The starting design was a 75-residue minibinder that laid its fourth strand alongside a strand of the target, a UspA domain-containing protein from Salinarimonas, and rested its helix on a neighboring hydrophobic patch. All structures and binding effects described here were computed, and none was measured.

Target sequence: MISTIVVAVDGSEHQDAVVALAAEIAQARGARLVLAHALLRGVPYGELYSVAERLGFLDRVKAELDQASATPVMPAAAMGGAIPVIMVSPDTLHHVADEVLAAARRALEREGVAVETRVLDAPPAEAILQIASEEGADLLVIGSRGLGRVAGMILGSVSQKVLHDASCAVLVVK

Starting binder sequence: SNFRDYLVKRRKDENGNPYVARARIGEEDGKLVLQVSVSPDDDDDEDDYEDEYEVVLPEGSTLDDVEEFIDILVN

Binder residues E52, E54 and V56 formed backbone hydrogen bonds with the target's K174, V172 and V170. Y53 and V55 covered target L171, while the helix presented F69, I72 and L73. Each round modified the baseline, the best design up to that point. All substitutions were in the binder.

Round 1 combined E52Y and E54N, at the positions paired with target K174 and V172, with I72L and L73V, where both old residues touched target I25. The calculation strongly disfavored the set. The variant could not be placed reliably, leaving no contacts to single out a cause.

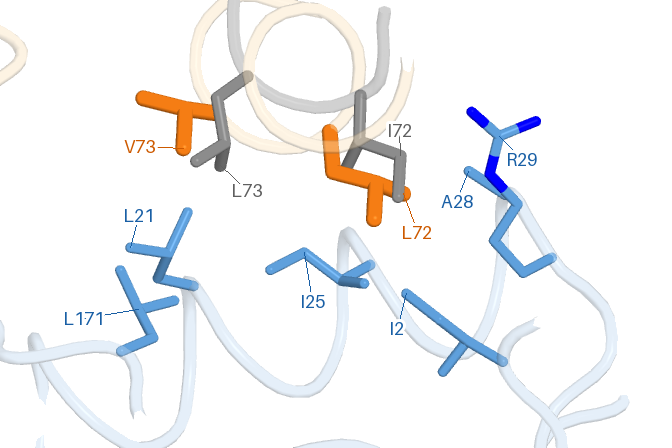
I72L and L73V near target I25 and R29, overlaid on the earlier pose, with old side chains gray, new ones orange and target residues blue. Throughout, dashed lines are the polar contacts of just the one model drawn; the discussion ignores those that don't recur across predictions.

Round 2 tried E52I and E54K at the same two strand positions. The pair came out ahead in the prediction and became the baseline. Both backbone bonds survived, binder L73 now met target L21 and L171, and binder K31 lost its hydrogen bond to target L163. Isoleucine suits strands, and shedding negative charge may have helped this acidic stretch, though neither substitution was tested alone.

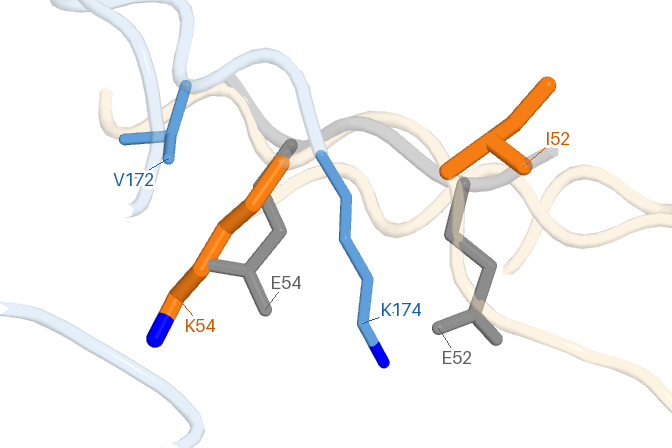
E52I and E54K beside target V172 and K174.

Round 3 introduced I72E, where isoleucine lay against target I25 and R29, and L73M, where leucine met L21 and L171. This was predicted to be very damaging, and no dependable binding position emerged. A charge beside hydrophobic I25 may have been costly, even with R29 nearby.

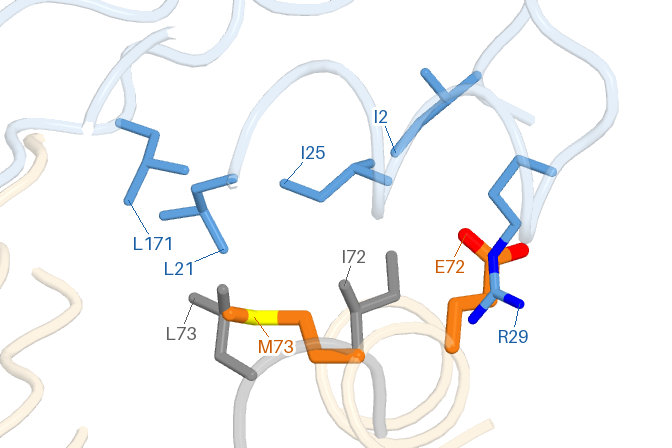
I72E and L73M on the earlier pose, near target L21, I25, R29 and L171.

Round 4 made K31L, K54S, V55I and P58L. K31 had grazed target L163, H164 and A166, K54 paired with V172, V55 touched L171, and P58 sat against C168 and A169. The variant fell far behind in the prediction. Its placement was uncertain, although losing proline could have loosened the loop after the strand.

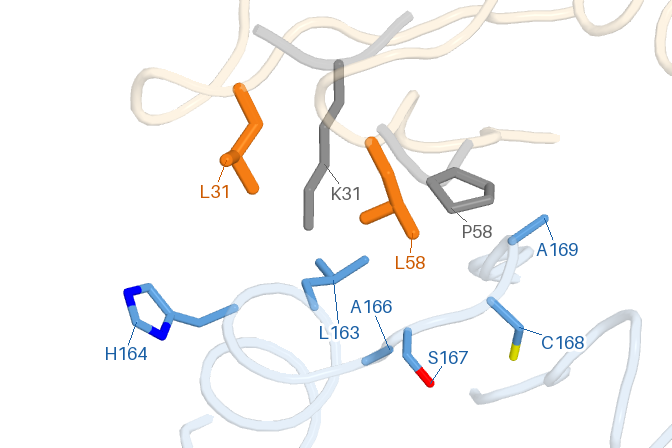
K31L and P58L near target L163, H164, C168 and A169.

Round 5 brought Y53F, V56L, L57Y and L73F. Y53 had covered target L21, L171 and V173, V56 touched L163, L57 brushed A169, and L73 met L21 and L171. The combination was expected to hurt binding. Y57 settled against A169, but F53 lacked the V173 contact and F73 found no lasting partner. A rigid ring may fit poorly where L73 sat.

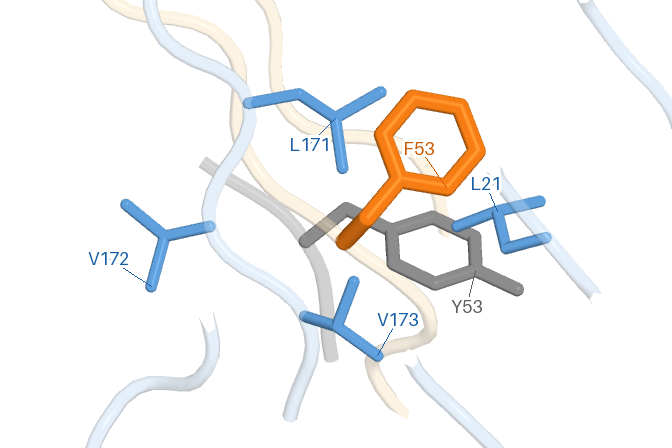
Y53F beside target L21, L171 and V173.

In round 6, K54F and I72Y replaced the lysine paired with target V172 and the isoleucine against I25 and R29. The calculation disfavored them by a wide margin. Yet F54 added contacts with target M153, V172 and K174, and Y72 touched A28 and hydrogen-bonded to R29. Position 72 lost I25 and binder Y53 lost V173, so the added bulk may have disturbed the existing fit.

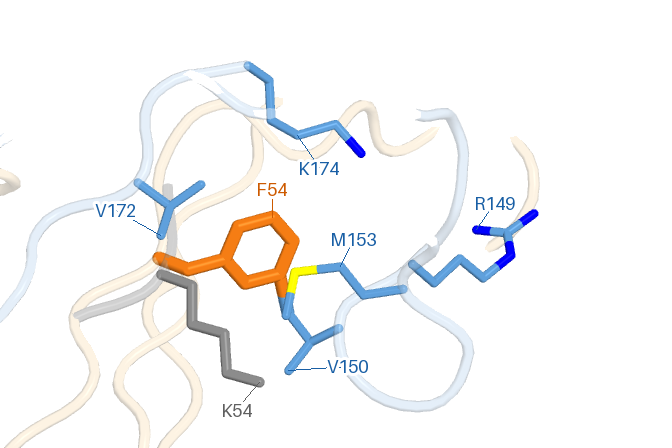
K54F near target M153, V172 and K174.

Round 7 paired E68R with L73F. E68 had touched target I2 and formed a salt bridge with R29, while L73 met L21 and L171. The prediction put this variant far behind. R68 made only a backbone hydrogen bond to R29, F73 again lacked a stable contact, and binder I52 lost its bond to K174. Replacing an attractive charge pair with like charges probably contributed.

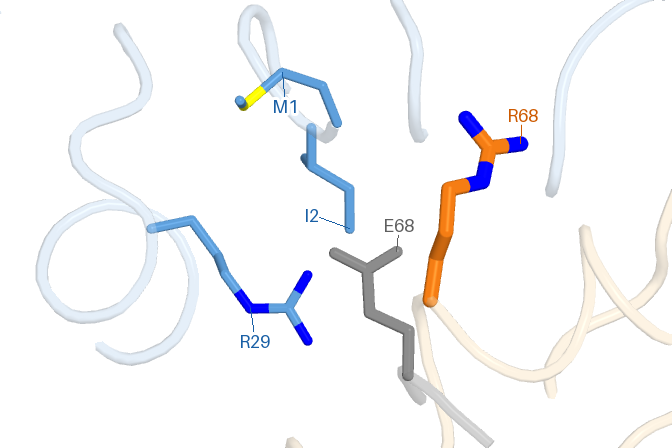
E68R near target M1, I2 and R29.

Round 8 tested K31H, Y53W, E68K and D71Q. Y53 had covered target L21, L171 and V173, and E68 bridged to R29, while K31 only skimmed the region around H164 and D71 grazed R29. These were expected to hurt considerably. W53 missed V173, the salt bridge vanished, and neither H31 nor Q71 held a contact. Removing acids near R29 was a plausible part of the cost.

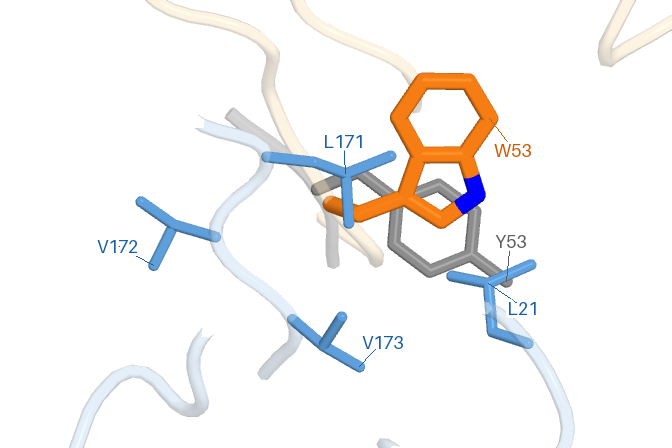
Y53W beside target L21, L171 and V173.

Round 9 combined Y53W, V56P, E68R and I72L, altering the contacts with target V173, V170, R29 and I25, respectively. The set was predicted to be severely damaging, with no trustworthy arrangement of the complex. Proline lacks a backbone NH, so it would likely disrupt the strand pairing at V170.

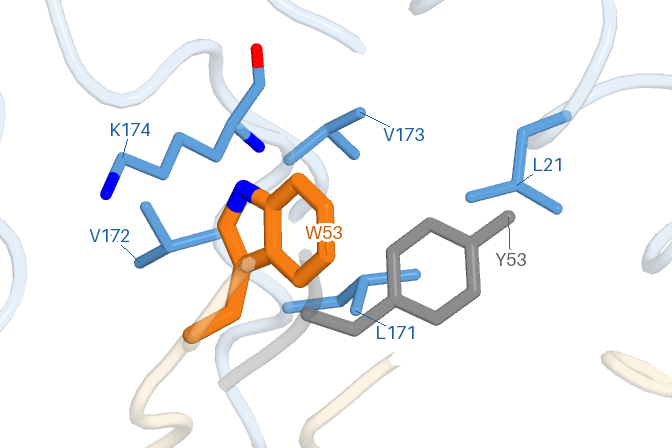
Y53W on the earlier pose, near target L21, L171 and V173.

Round 10 made V20I, V38T, L63E and I72L. Of the old residues, only I72 consistently touched the target, at I25 and R29. The calculation favored this variant, and all four substitutions entered the baseline. L72 kept the same partners, and the other three stayed off the interface. The contacts did not explain the gain, which may have involved the binder's own fold.

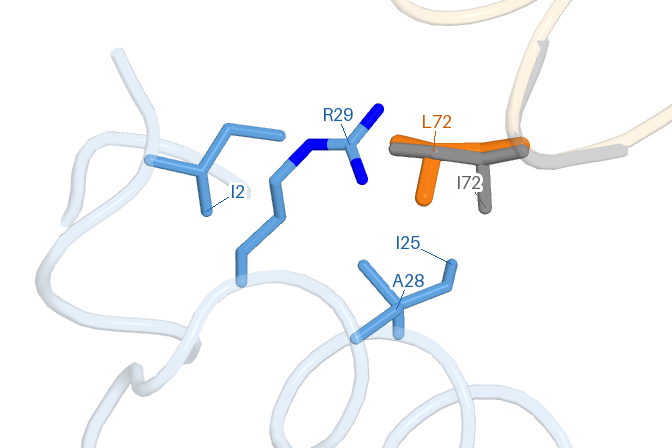
I72L beside target I25, A28 and R29.

Round 11 tried D51S, Y53S, L57A and L72F. D51 and L57 had lightly brushed target K174 and A169, Y53 covered L21, L171 and V173, and L72 met I25 and R29. The variant came out far behind in the prediction and could not be positioned with confidence. Serine at 53 would leave much of the hydrophobic patch uncovered, one possible cause.

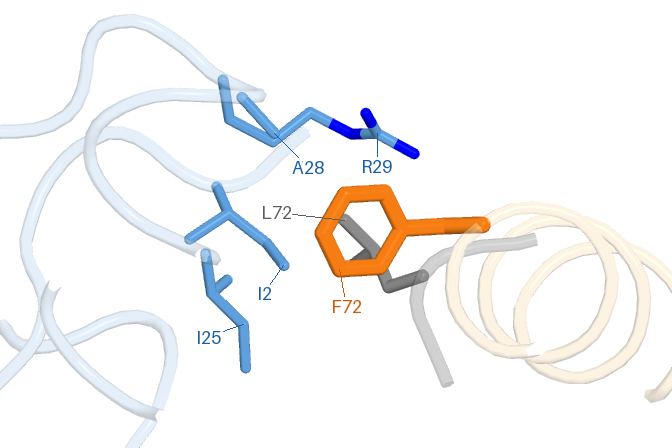
L72F on the earlier pose, near target I25 and R29.

Round 12 changed the binder's second and third strands with A23G and S37A, where neither old residue had a persistent target contact. The pair was expected to hurt greatly. The new residues also stayed off the interface, so contacts offered no explanation. Glycine is a poor strand former and may have destabilized the sheet.

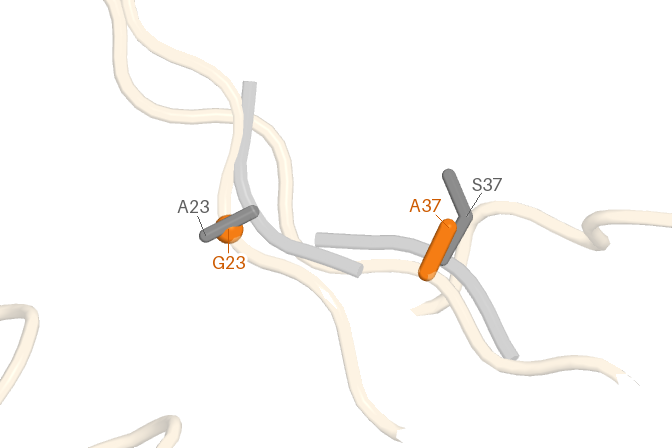
A23G and S37A, with no target residue close enough to draw.

Round 13 introduced L57V, P58L, F69M and L73M. L57 had grazed target A169, P58 touched C168 and A169, F69 nestled among I2, L139 and A169, and L73 met L21 and L171. The calculation heavily disfavored the result and gave no reliable placement. All the replacements were hydrophobic, suggesting that shape mattered as well.

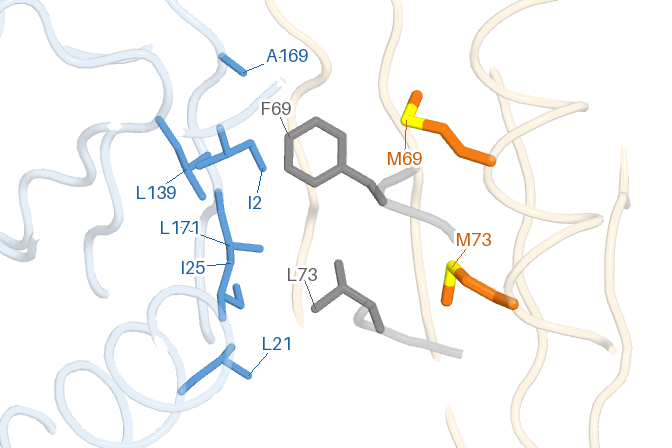
F69M and L73M on the earlier pose, near target I2, L21, L139 and L171.

Round 14 combined D51S and L57H, at the fringe contacts with target K174 and A169, with P58V and E68H, where the old residues met C168 and A169 and bridged to R29, respectively. This was predicted to be highly damaging, and the binding position was unresolved. Losing the proline or the acid could have contributed.

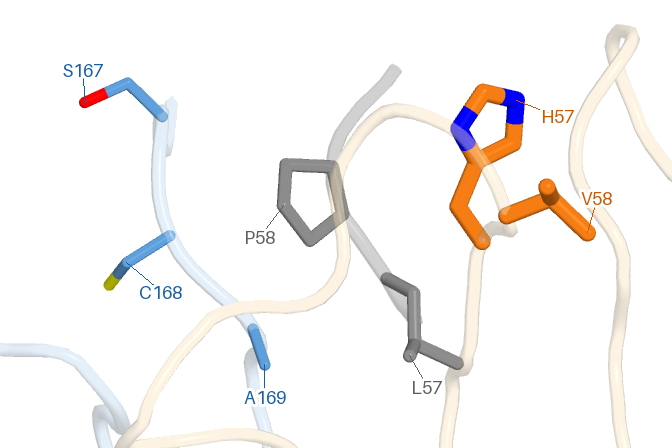
L57H and P58V on the earlier pose, near target S167, C168 and A169.

Round 15 made L57F, E68M, L72F and L73N. L57 had brushed target A169, E68 bridged to R29, L72 touched I25 and R29, and L73 met L21 and L171. The prediction placed the set far behind. F57 leaned on A169, but M68 held no contact, F72 kept only R29, and N73 merely skimmed the surface. The helix appeared to have lost much of its hydrophobic fit along with its salt bridge.

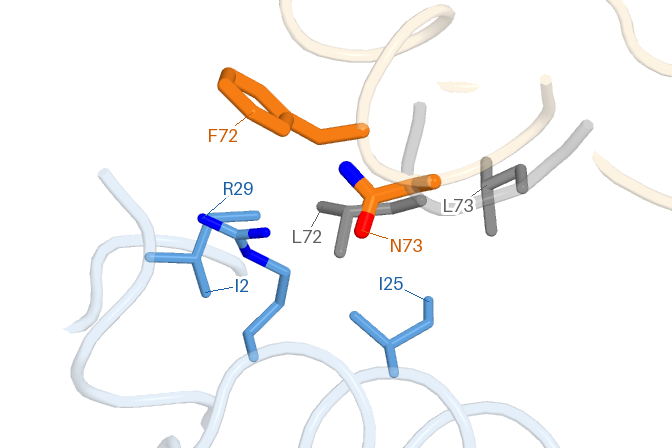
L72F and L73N near target I2, I25 and R29, with the old binder overlaid on the new pose.

The best design overall came from round 10 and carried V20I, V38T, E52I, E54K, L63E and I72L. It came out far ahead of the start in the prediction, with a confidently modelled interface.

Final binder sequence: SNFRDYLVKRRKDENGNPYIARARIGEEDGKLVLQVSTSPDDDDDEDDYEDIYKVVLPEGSTEDDVEEFIDLLVN

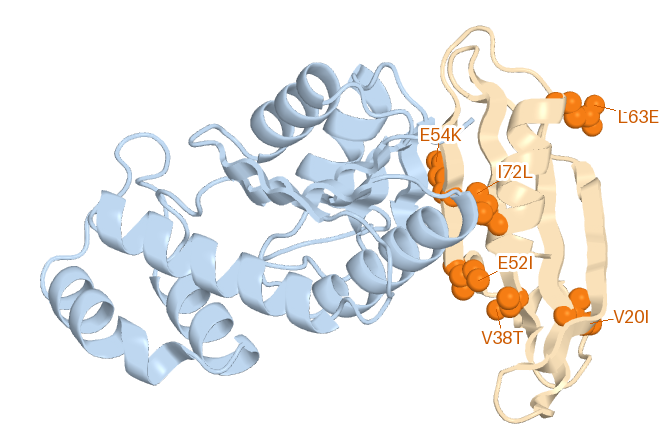
The final complex, with the target pale blue, the binder pale orange and side chains that differ from the start as orange spheres.

For this target, the predictions favor a binder strand that pairs with V170, V172 and K174 through the backbone at positions 56, 54 and 52, held here by valine, lysine and isoleucine. They favor Y53 and V55 over target L171, with the tyrosine also reaching L21 and V173, and P58 against C168 and A169. On the helix, the preferred arrangement is an acid at 68 facing target R29, phenylalanine at 69 among I2, L139 and A169, a branched aliphatic residue at 72 against I25, and leucine at 73 against L21 and L171.

The calculations argue against positive charge at 68, aromatic or polar residues at 72 and 73, replacing Y53 or P58, and putting proline or glycine into the strands. Since substitutions always came in groups, these position-level preferences remain inferences.